Side-chain replacements in a minibinder against the dengue virus type 3 peptidase S7 domain

The target was the peptidase S7 domain of the dengue virus type 3 genome polyprotein.

Target sequence: SGVLWDVPSPPETQKAELEEGVYRIKQQGIFGKTQVGVGVQKEGVFHTMWHVTRGAVLTHNGKRLEPNWASVKKDLISYGGGWRLSAQWQKGEEVQVIAVEPGKNPKNFQTTPGTFQTTTGEIGAIALDFKPGTSGSPIINREGKVVGLYGNGVVTKNGGYVSGIAQTNAEPDGPTPE

Starting binder: MKNPEDLTPEEHQIIENAVKEALEKIMDENNVDQVEIMHMYEGDELRVIVTLPDGREKEIRIRYDSKKKKLKVKVEDYDAKR

Predicted structure:
């Protein structure tokens, strides 16, 4: 099934192409649309986390967006081109999470990520726990550049939850942007 | 069966508790101290993809029917194609 698309900026009656910004990703179910994730449009390319869409085609105003690059290991996917989010989180750097939770207005949360060990290595770690469907929300540095996406987490036996930063600047493992 | 955006804080807590219990069970059964997770809704069903330290993946599926006050929880091995 495809993932339905919605525009998060002020209402605009008809858009033929996506403008840069942050978008909610919604899926049509039996009882209406459900936000399944969030994504970032930049330089003609739409970016989100792999687990949000699992490679499904997206639509916007009846037009198809097809996946172009993905890394299941990094939990990242882009549509309409290769990955364009090139900034890198630096240890100790303060960031803001632009949290786009289902049913809520976007909110910025400022934090300095720690680090945490995962099955795929050490990642930047944010101790903020947002509702499901927030995955793909951008994490930005002081310059306003996306350094990661919110969405992977680690749960421990003592009940702690830590969301990782899906780093966007690791060695490319897909096609270059078009 | 409600849109997740329409769930009350109490209903969200019921679901979160069920996820916590399922995760604790998975960790206990596999003798591990932590797991990686990803959350997503698919319609009215919450899916939690759980990655064990050895790379095996499991999926917790939770559906809460607020009219019937029924919680259905299923845990199974996860195939990334699903």
């Amino acid at each position: 099934s495809g993932v339905l698309w919605d525009v998060p900026s002020p209402p605009e009656t008809q858009k033929a192409e996506l403008e840069e910004g942050v978008y909610r990703i919604k899926q049509q179910g039996i009882f209406g649309k459900t936000q399944v994730g969030v994504g970032v449009q930049k330089e003609g390319v739409f970016h989100t986390m792999w687990h949000v869409t699992r490679g499904a085609v997206l639509t916007h105003n009846g037009k198809r967006l097809e996946p172009n690059w993905a890394s299941v290991k990094k939990d990242l996917i882009s549509y309409g081109g290769g990955w364009r989010l090139s900034a890198q989180w630096q240890k100790g750097e303060e960031v803001q999470v632009i949290a786009v939770e289902p049913g809520k207005n976007p909110k910025n949360f400022q934090t300095t990520p720690g680090t945490f060990q995962t099955t795929t290595g050490e990642i930047g770690a944010i101790a903020l726990d947002f509702k499901p469907g927030t995955s793909g929300s951008p994490i930005i540095n002081r310059e306003g550049k996306v350094v990661g996406l919110y969405g992977n987490g680690v749960v421990t036996k003592n009940g702690g939850y830590v969301s990782g930063i899906a780093q966007t600047n690791a060695e490319p493992d897909g096609p270059t942007p078009e | 069966m409600k849109n997740p955006e329409d769930l009350t804080p109490e209903e969200h807590q019921i679901i979160e508790n069920a996820v916590k219990e399922a995760l604790e069970k998975i960790m206990d059964e596999n003798n591990v101290d932590q797991v990686e997770i990803m959350h997503m809704y698919e319609g009215d069903e919450l899916r939690v993809i759980v990655t064990l330290p050895d790379g095996r993946e499991k999926e917790i599926r939770i559906r809460y029917d607020s009219k019937k006050k029924k919680l259905k929880v299923k845990v199974e091995d996860y195939d990334a194609k699903r």

All structures and effects of sequence changes were inferred from a predictive model, not measured.

The first step combined two binder replacements, H12E and Q34H. His12, in the first helix, had rested against the target's Lys131, and Gln34, in the first strand, against its Phe116, Val154 and Thr156. Carrying both, the binder was predicted to attach more firmly, and it became the template for further replacements. Glu12 formed a salt bridge with Lys131, while His34 kept the glutamine's neighbours. The charge pair was a plausible cause, but neither replacement was tried alone.

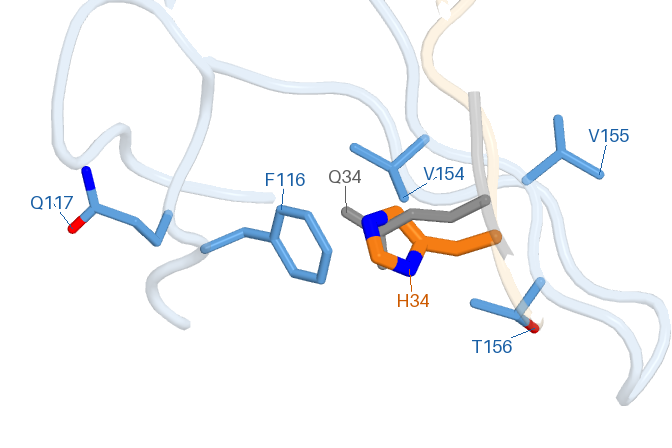
Q34H, with the old side chain in gray, the new one in orange, and target residues including Phe116, Val154 and Thr156 in blue. Throughout, dashed lines are the polar contacts of just the one model drawn; the discussion ignores those that don't recur across predictions.

M38R replaced a first-strand methionine that lay against the target's His51. Predicted affinity improved, and the template took up the replacement. Arg38 also lay against His51, and binder Asp33 gained contact with target Lys157. A polar side chain may have suited this spot better, though the contacts offered no clear explanation.

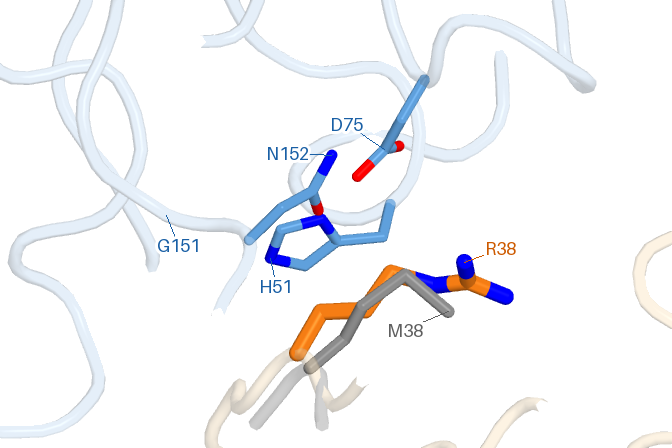
M38R beside target His51, Asp75 and Asn152.

E36L changed a first-strand glutamate that only grazed the target's Thr118, Gly153 and Val154. In the model, this variant seemed to bind slightly more strongly than the template, and it was kept. Leu36 settled against Thr118 and Val154, suggesting that their methyl groups favored a nonpolar partner. The backbone of binder Pro53 gained a hydrogen bond to target Thr119, while the recent Asp33 contact lapsed.

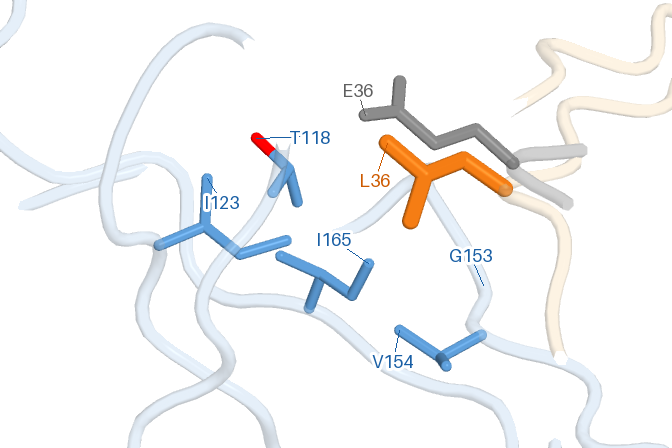
E36L beside target Thr118, Gly153 and Val154.

L46I altered a second-strand leucine that sat against the target's Pro132. With it, the binder was expected to attach less firmly, so the template kept leucine. Ile46 hardly reached the proline, and contacts around the binder's N-terminus rearranged. Isoleucine branches closer to the backbone, which probably put its bulk too far from the ring.

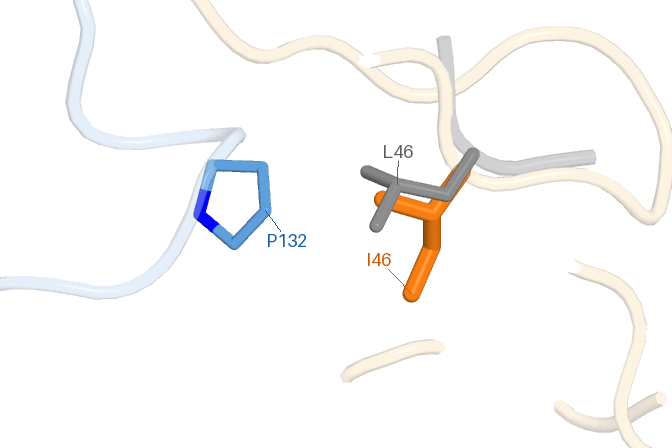
L46I beside target Pro132.

The next step paired M40T, in the first strand, with G43Q, in the following loop. Met40 had leaned on the target's His51, and Gly43 had brushed its Gln27. Computed affinity was essentially unaltered, and neither replacement was kept. Thr40 hydrogen-bonded to the backbone of target Val36, and the Gln43 backbone to Gln27. These gains may have been offset by lost contacts at His51 and the binder's N-terminus.

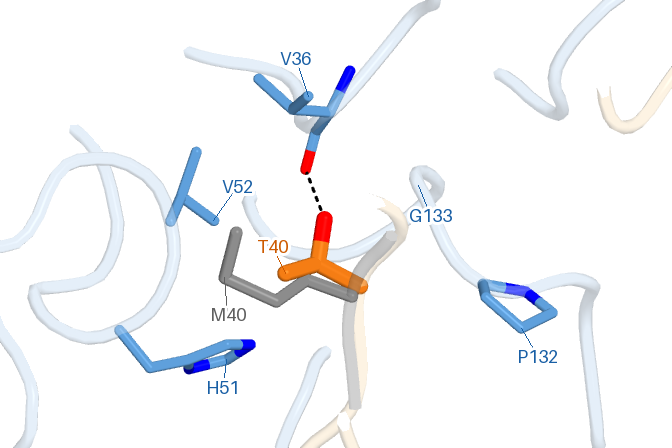
M40T beside target Val36, His51 and Pro132.

H39T replaced a first-strand histidine in contact with the target's Pro132. The modelled variant appeared to bind about as strongly as the template, which stayed unchanged. Thr39 still met Pro132, and its backbone hydrogen-bonded to target His51, while binder Glu16 took over the Lys131 salt bridge from Glu12. Threonine was apparently large enough to cover the proline.

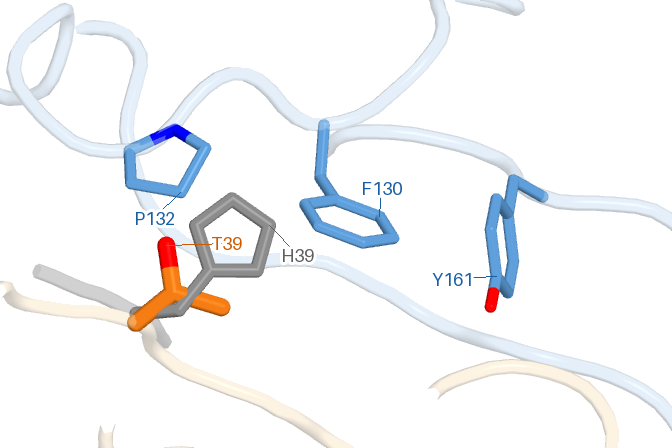
H39T beside target Phe130, Pro132 and Tyr161.

L36H exchanged the leucine lying on the target's Thr118 and Val154. Carrying it, the binder was predicted to hold slightly less firmly, and Leu36 stayed. His36 touched the same residues, so the difference probably lay in chemistry: histidine, like the original glutamate, was more polar than this patch seemed to prefer.

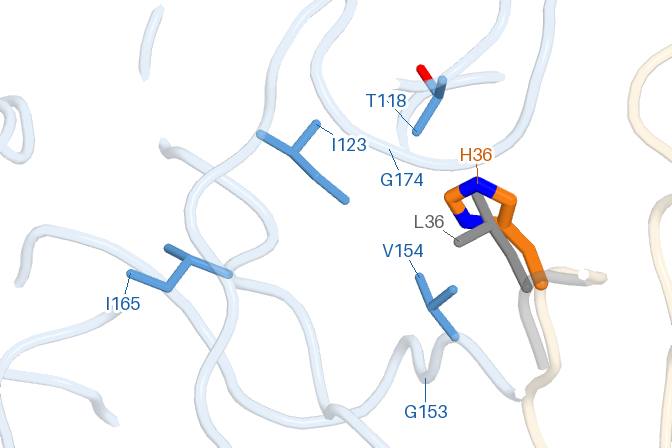
L36H beside target Thr118, Ile123 and Val154.

G43N gave a side chain to the loop glycine that skimmed the target's Gln27. Predicted affinity remained about level, and the template kept glycine. Asn43 found no lasting partner on the target. Together with the earlier glutamine, this suggested that the position contributed little.

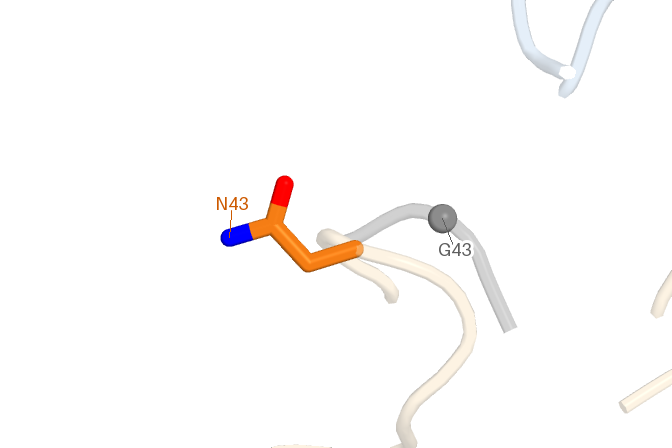
G43N, with no target residue near enough to be drawn.

H39S and P53L were made together. His39 had touched the target's Pro132, and the backbone of loop residue Pro53 had hydrogen-bonded to its Thr119. By prediction, the variant probably bound less strongly than the template, and it was set aside. Ser39 made a backbone hydrogen bond to target His51 but lost Pro132, and Leu53 rested on Thr119 without the hydrogen bond. The salt bridge from binder Asp28 to target Lys157 also disappeared. Any of these losses could have mattered, and neither replacement could be singled out.

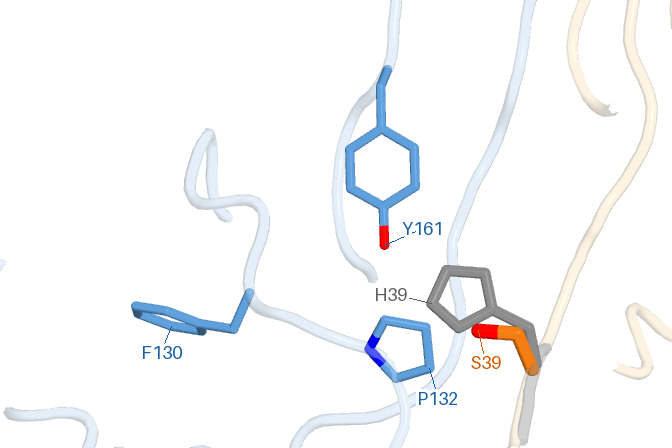
H39S beside target Phe130, Pro132 and Tyr161.

H39F put a larger, nonpolar ring in place of the histidine on the target's Pro132. With this replacement, the binder was computed to attach less firmly, so His39 remained. Phe39 reached target Phe130 and Tyr161 as well as Pro132, and its backbone bonded to His51. Elsewhere, binder Met1 left target Phe31, and binder Asn3 and Pro53 lost hydrogen bonds to Lys33 and Thr119. Fitting the ring may have shifted the binder at the expense of distant contacts.

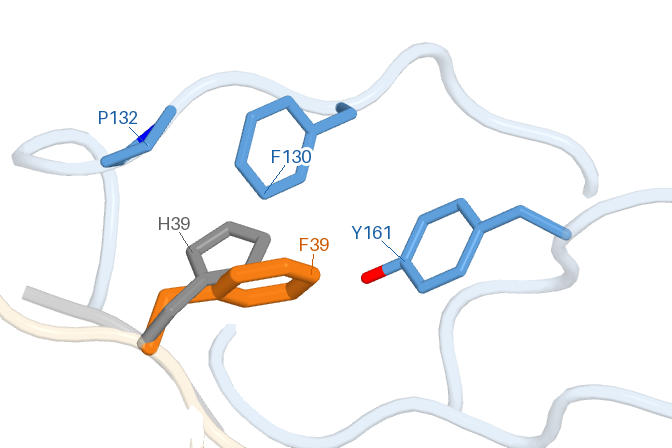
H39F beside target Phe130, Pro132 and Tyr161.

H34E replaced the first-strand histidine lying against the target's Phe116 and Thr156. Modelled affinity was compromised, and the template retained His34. Glu34 had the same neighbours, so the contacts did not account for the drop. A carboxylate may have been a poorer partner than a histidine ring for the aromatic Phe116.

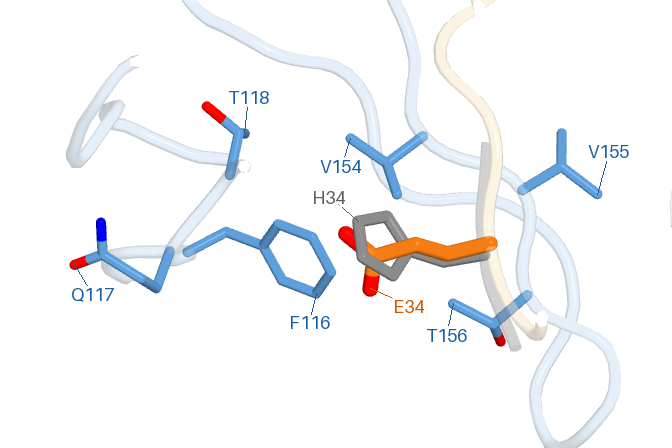
H34E beside target Phe116, Val154 and Thr156.

N3S shortened an asparagine in the binder's N-terminal loop that hydrogen-bonded to the target's Thr34 and to the backbone of its Phe31 and Lys33. In the model, the variant seemed to bind less strongly than the template, and it was dropped. Ser3 made only glancing contact with Lys33 and Thr34, and binder His34 came away from target Phe116. Serine presumably lacked the reach to reproduce the amide's hydrogen bonds.

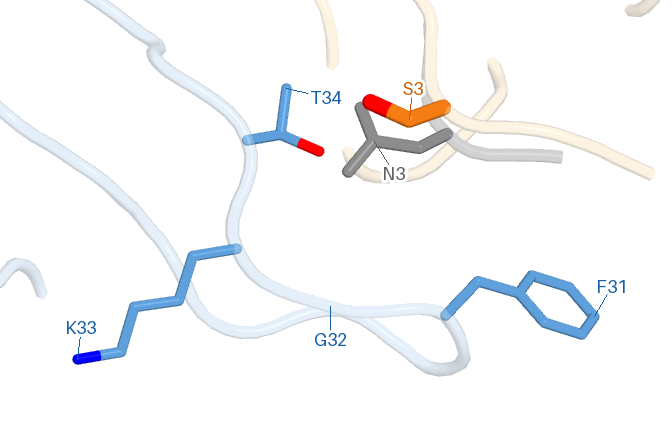
N3S beside target Phe31, Lys33 and Thr34.

R38D reversed the charge of the arginine resting on the target's His51. Carrying it, the binder was predicted to attach with about equal firmness, and Arg38 stayed. Asp38 kept the His51 contact and hydrogen-bonded to target Asn152, but sat near the like charge of target Asp75. These effects may have cancelled, and positive charge alone was unlikely to explain arginine's earlier advantage over methionine.

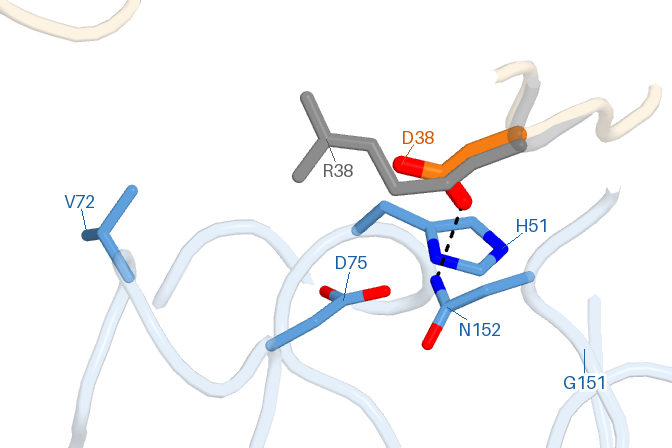
R38D beside target His51, Asp75 and Asn152.

M40Y replaced the first-strand methionine that leaned on the target's His51. Predicted affinity improved slightly, and the replacement was kept. Tyr40 lay against both His51 and target Arg54, and binder Arg47 no longer sat close to that arginine. The broad aromatic ring and the relief of charge repulsion may each have helped.

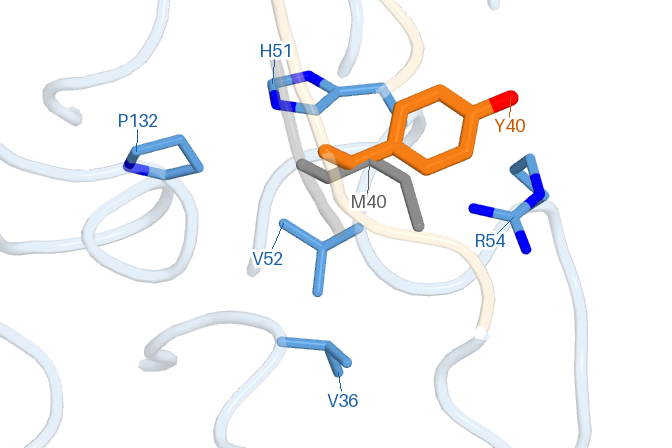
M40Y beside target Val36, His51 and Arg54.

The best design overall carried H12E, Q34H, E36L, M38R and M40Y. Its predicted binding was far better than that of the starting binder, although confidence in the modelled interface was only moderate.

Final binder: MKNPEDLTPEEEQIIENAVKEALEKIMDENNVDHVLIRHYYEGDELRVIVTLPDGREKEIRIRYDSKKKKLKVKVEDYDAKR

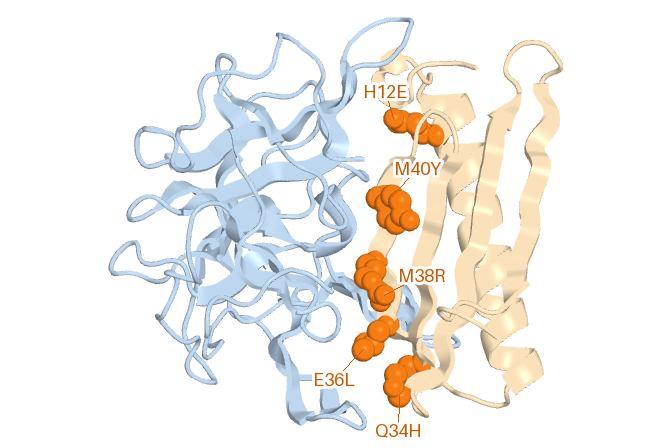
The whole final complex, with the target in pale blue, the binder in pale orange, and side chains that differ from the start as orange spheres.

The predictions favored a binder built around its first strand and the adjoining loop, where Asp33, Val35 and Ile37 paired backbone to backbone with the target's Lys157, Val155 and Gly153. Along that strand they preferred histidine to glutamate at 34, beside target Phe116, and slightly preferred nonpolar leucine at 36, beside Val154. Facing target His51, arginine or aspartate served at 38, and tyrosine had a small edge at 40. Target Pro132 was best met by histidine or threonine at 39 and leucine at 46.

Around this core, the favored design kept Asn3 hydrogen-bonded to target Thr34 and set the acidic Glu12, Asp28 and Glu42 against target Lys131, Lys157 and Arg54, though those salt bridges were never tested individually. Larger side chains at 43 brought no evident gain. The predictions argued against serine at 3, glutamate at 34, phenylalanine at 39 and isoleucine at 46, mildly against the polar residues tried at 36, and less certainly against serine at 39 combined with leucine at 53.